# Mutating a minibinder against cytokinin riboside 5'-monophosphate phosphoribohydrolase

The target is cytokinin riboside 5'-monophosphate phosphoribohydrolase from Rhodobacterales.

Target sequence: MAVTSVCVYCGSRMGAKPAYEAAARDFGTGLAEAGLRLVYGAGDVGLMGTVARAAQAAGGETFGVIPEHLVKQEVGKRDLTTYVVTETMHERKKVMLYNADAVVLLPGGMGSLDELFEAITWRQLGLHNKPIVVLNTEGYWEPLRALITHVVEEGFADAAHAAHLQWVDTPEAALASLQS

Starting binder: MVDESRRYSFDELRAAAERLGWSVRRARDAQGNRIVELRRGRTRAIIPVRNRNRALKRFVAGEQEAAAEEADQ

Every structure and binding effect described here is computed, not measured.

## N to F at position 51

Problem: Is N to F at position 51 predicted to be neutral for binding?

Solution: No, it is strongly beneficial. This binder loop residue rests against target T81 before and after, so the larger, less polar ring may simply cover that spot better. The variant becomes the current lead.

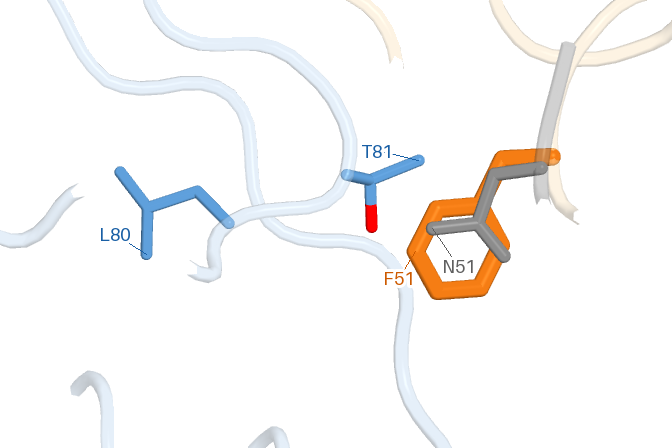
N to F at position 51 near target L80 and T81, with the old side chain gray, the new one orange and target residues blue. The close-ups each come from a single predicted structure, whose polar contacts are dashed; the description keeps to bonds found in a majority of the models.

## I to N at position 47, E to W at position 65

Problem: Up, down or flat: where does predicted binding go with I to N at position 47 and E to W at position 65?

Solution: Far down. Binder I47, in the third strand, touches target T82, while helical E65 has no stable partner. The variant yields no reliable bound structure, and either mutation could be responsible. Both are dropped.

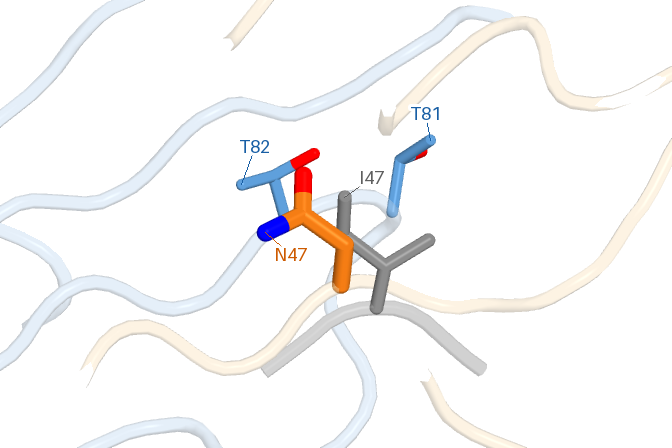
I to N at position 47, overlaid on the earlier pose, with target T81 and T82.

## R to K at position 54

Problem: Weaker or stronger in the model: the binder with R to K at position 54?

Solution: Neither. From the binder's second helix, lysine keeps arginine's packing and salt bridge with target E61, as suits another long, positive side chain. The current lead stands.

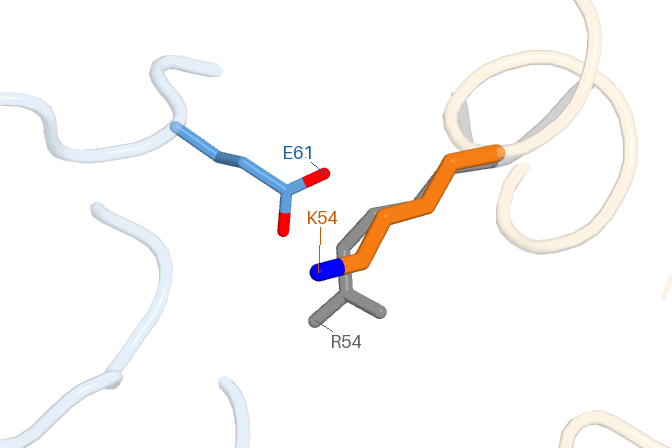
R to K at position 54 beside target E61.

## R to L at position 58

Problem: Should I worry that R to L at position 58 might wreck binding?

Solution: Yes, binding is predicted to worsen sharply. Despite the like charge of nearby target R37, this helical arginine forms a salt bridge with target E61 and hydrogen bonds to target S5 and the T4 backbone. Leucine only leans on R37, probably leaving a polar patch unsatisfied. R58 stays.

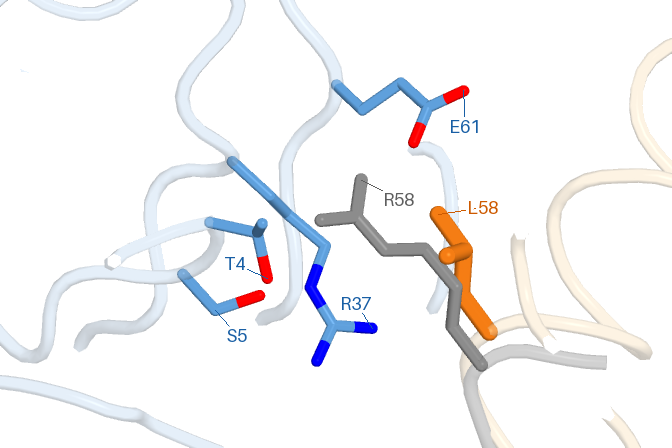
R to L at position 58 among target T4, S5, R37 and E61.

## E to Y at position 70

Problem: Is E to Y at position 70 a neutral mutation in the prediction?

Solution: Yes. Near the end of the binder's second helix, a salt bridge with target K94 gives way to packing against target Y98. Neither contact seems decisive, and the current lead is unchanged.

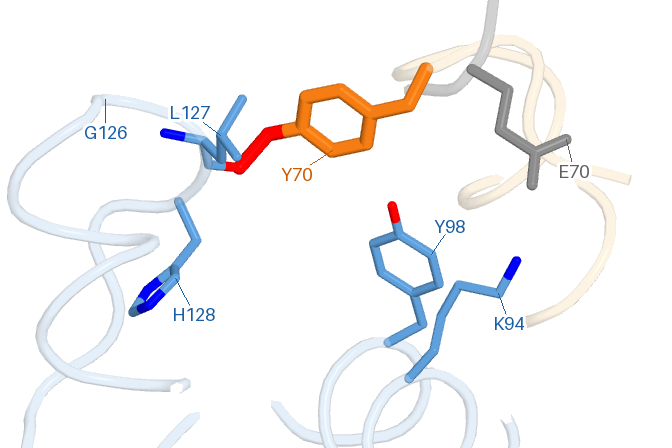
E to Y at position 70 with target K94, Y98, G126, L127 and H128.

## R to Q at position 58, E to W at position 69

Problem: Do R to Q at position 58 and E to W at position 69 send modelled binding up, down or nowhere?

Solution: It stays flat. Binder Q58 gives up the salt bridge and the bonds to target T4 and S5, but touches target R37 and hydrogen-bonds to target E61. Binder W69 retains contact with target Y98, adding packing and a backbone hydrogen bond at target L127. Glutamine may be polar enough where leucine is not, or tryptophan may offset a loss. Neither is kept.

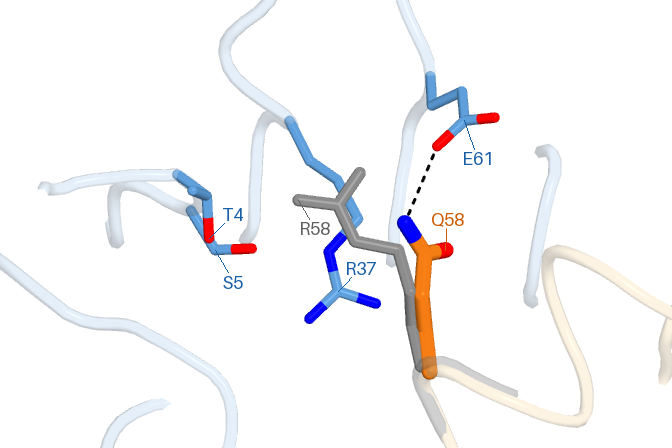
R to Q at position 58 among target T4, S5, R37 and E61.

## R to Y at position 44, F to I at position 51

Problem: Is predicted binding weaker or stronger with R to Y at position 44 and F to I at position 51?

Solution: Much weaker. In the binder's third strand, Y44 keeps the backbone pairing with target V85 but loses the salt bridge to target E68. Binder I51 still meets target T81, without a ring. Either loss could matter, and the pair is discarded.

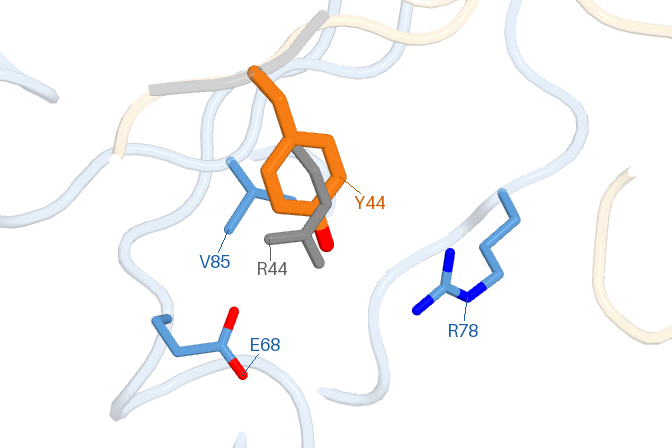
R to Y at position 44 with target E68, R78 and V85.

## E to M at position 63

Problem: I'm worried E to M at position 63 might hurt binding. Should I be?

Solution: No, it is expected to help. This binder helix position only grazes target N99, and methionine also brushes target V95. Such light contacts explain little, though an uncharged chain plausibly suits the valine better. This variant is now the current lead.

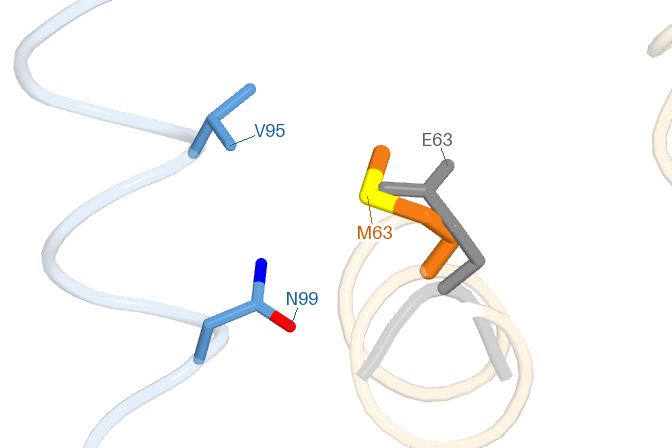
E to M at position 63 near target V95 and N99.

## E to T at position 70

Problem: Does E to T at position 70 leave computed binding alone?

Solution: Yes. The short, uncharged threonine hardly reaches target K94, suggesting that the salt bridge contributes little. The current lead keeps E70.

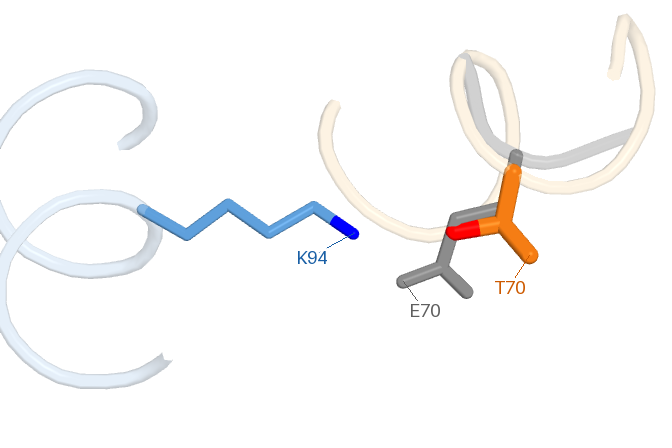
E to T at position 70 beside target K94.

## I to L at position 47

Problem: Up, down or flat: what is the prediction for I to L at position 47?

Solution: Steeply down. Leucine still sits against target T82, and binder P48 even gains contact with target T81, so the contacts don't explain it. Isoleucine's beta-branched shape may suit the strand better. I47 stays.

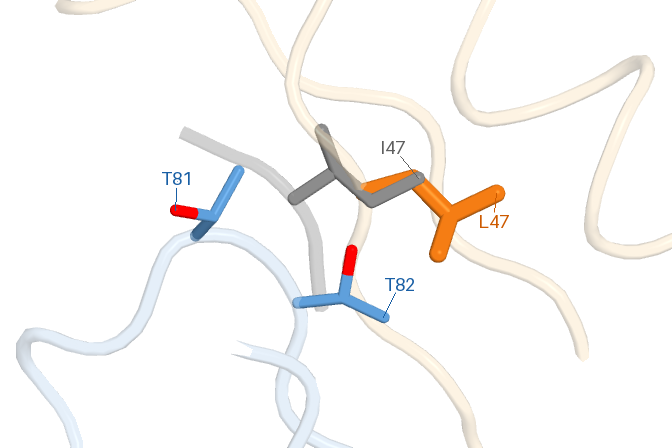
I to L at position 47 with target T81 and T82.

## R to Y at position 44, F to L at position 51

Problem: Weaker or stronger, as modelled: R to Y at position 44 with F to L at position 51?

Solution: Weaker, and the binder docks differently. Binder Y44 leaves target E68 and V85 to pack and hydrogen-bond with target R37, while binder L51 loses target T81. Both Y44 variants also replace F51, so the blame cannot be divided. Neither mutation carries forward.

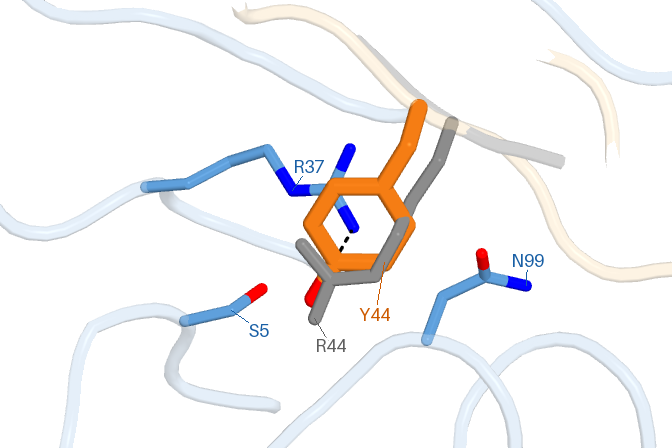
R to Y at position 44, with the old binder overlaid on the new pose, near target S5, R37 and N99.

## F to R at position 59

Problem: Could F to R at position 59 wreck binding?

Solution: Yes, the predicted loss is large, and no dependable pose emerges. Binder F59 reaches from the second helix to target F63, a hydrophobic contact that likely tolerates a charge poorly. F59 stays.

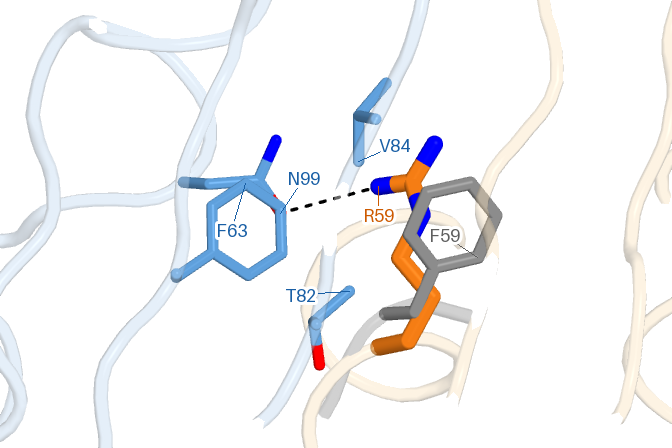
F to R at position 59 with target F63, T82, V84 and N99.

## P to R at position 48, A to I at position 66

Problem: Are P to R at position 48 and A to I at position 66 together neutral for predicted binding?

Solution: No, they are beneficial. Binder P48 only skims target L80 and T81. Arginine hydrogen-bonds to the target loop's backbone at R78, D79 and L80, and pairs backbone to backbone with target T81, perhaps helped by the amide hydrogen that proline lacks.

On the binder helix, A66 touches just target Y98, whereas isoleucine also covers target K94 and V95. Binder F51, meanwhile, slips off T81. Neither mutation can take sole credit, and both enter the current lead.

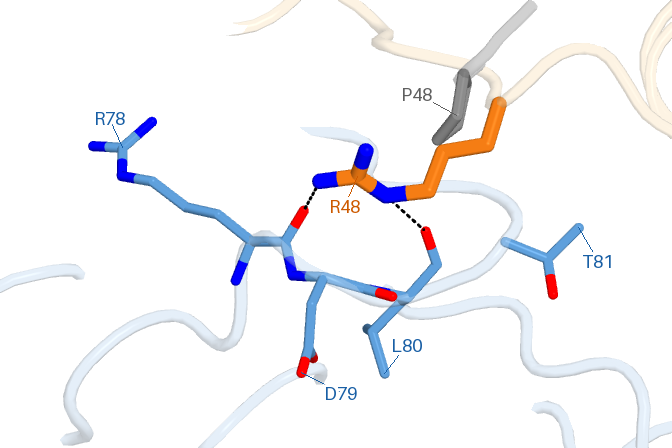
P to R at position 48 along target R78, D79, L80 and T81.

## I to V at position 66

Problem: Up, down or flat: how does modelled binding respond to I to V at position 66?

Solution: Flat. The smaller valine keeps target K94 but releases target V95 and Y98. Binder E65 and E69 make new contacts with Y98, which may compensate. The current lead keeps I66.

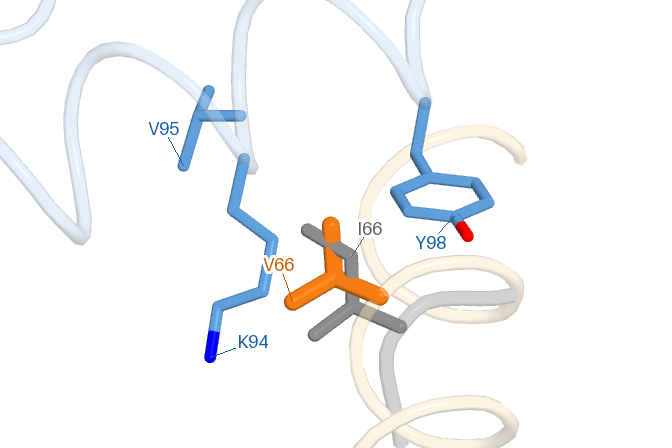
I to V at position 66 facing target K94, V95 and Y98.

## R to N at position 54

Problem: Is the binder predicted to be weaker or stronger with R to N at position 54?

Solution: Neither. Asparagine loses the salt bridge with target E61, which may be dispensable because binder R58 also engages that glutamate. The mutation is not adopted.

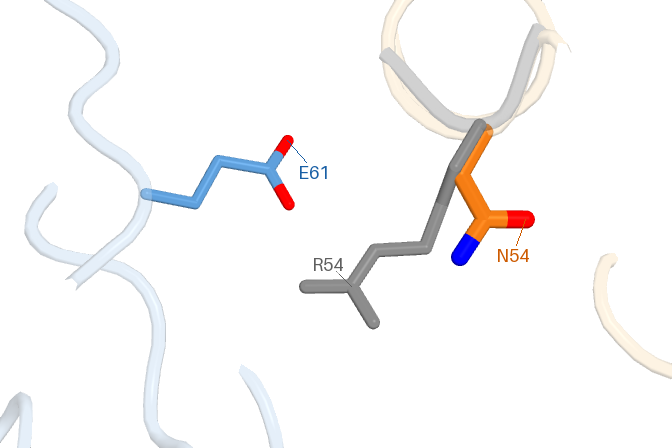
R to N at position 54 beside target E61.

## E to A at position 70

Problem: Should I fear for binding with E to A at position 70?

Solution: No, predicted binding is about the same. Alanine drops the bridge to target K94 and makes no lasting contact. Together with tyrosine and threonine, it marks this position as tolerant. The current lead stands.

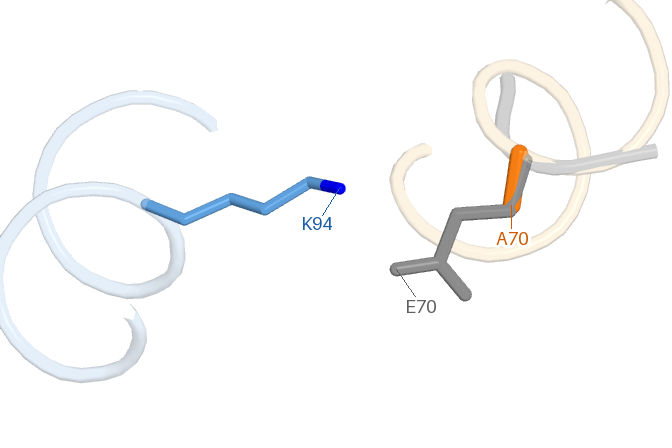
E to A at position 70 beside target K94.

## A to I at position 55

Problem: Is A to I at position 55 neutral in the model?

Solution: No, it is detrimental. This binder helix alanine lightly touches target E61, T81 and T82. Isoleucine presses on E61 and T81, but binder F59 loses target V84 and binder M63 loses target V95. The bulk may nudge the helix away, despite new polar contacts elsewhere. A55 stays.

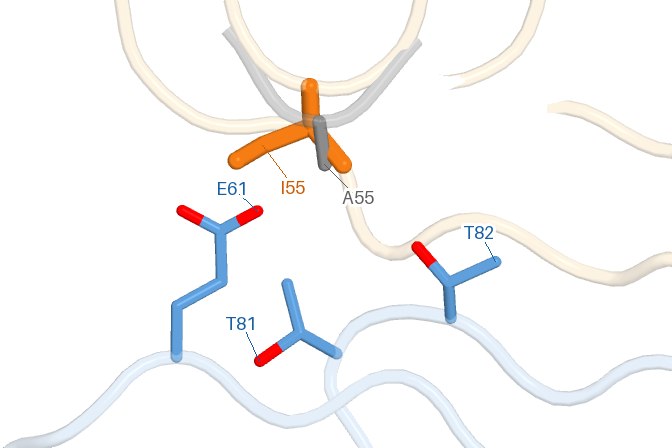
A to I at position 55 among target E61, T81 and T82.

## I to R at position 46, G to E at position 62

Problem: Up, down or flat: what is expected of binding with I to R at position 46 and G to E at position 62?

Solution: Down, by a lot. Binder R46 keeps the strand's backbone bond to target Y83 but brings positive charge near target R78. In the helix, binder G62 just brushes target Y98 and N99, while glutamate packs against N99 and forms a salt bridge with target R37. Binder T43 also loses target E91. Repulsion or crowding could be responsible, and both mutations are dropped.

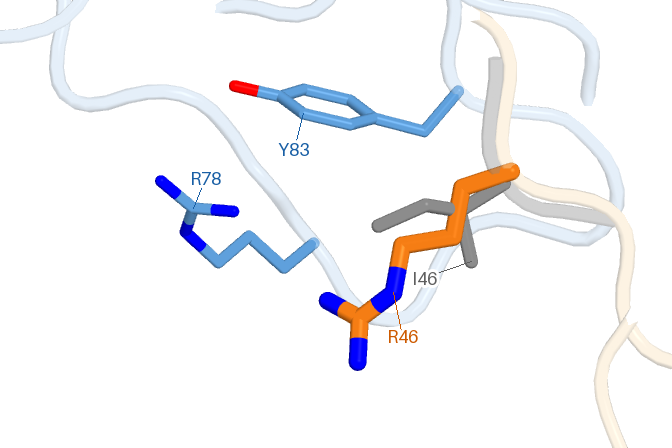
I to R at position 46 with target R78 and Y83.

## What this target wants

The best design carries N to F at position 51, E to M at position 63, P to R at position 48 and A to I at position 66. It has a confidently modelled interface and is predicted to bind far better than the start.

Final binder: MVDESRRYSFDELRAAAERLGWSVRRARDAQGNRIVELRRGRTRAIIRVRFRNRALKRFVAGMQEIAAEEADQ

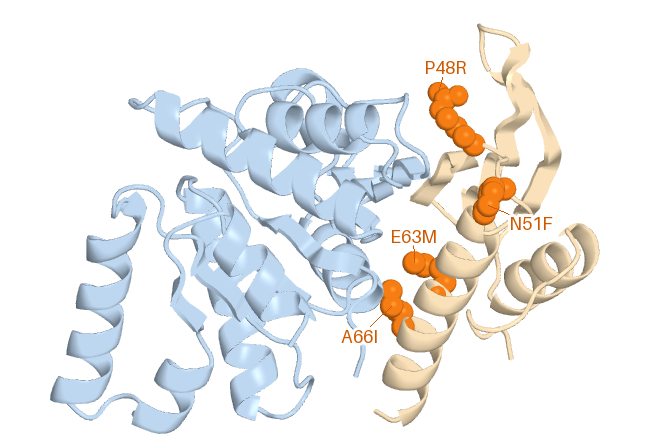
The final complex, with the target pale blue, the binder pale orange and side chains that differ from the start as orange spheres.

The predictions favor a binder strand paired with target T81, Y83 and V85 through binder R48, I46 and R44. They favor isoleucine specifically at position 47, against target T82. Arginines reach target E68 from position 44 and the target loop's backbone from position 48, though neither is tested alone. Binder F51 helps on introduction but has no clear final contact.

On the binder helix, the models prefer aromatic F59 against target F63 and V84, nonpolar M63 by target V95, and isoleucine or valine at position 66. Position 58 appears to need a polar side chain for target E61, and position 55 a small one. Positions 54 and 70 tolerate every replacement tried.

The predictions argue against leucine at binder positions 47 or 58, arginine at 59 and bulk at 55. They also disfavor N47 with W65, R46 with E62, and Y44 with I51 or L51, although those verdicts apply only to the pairs.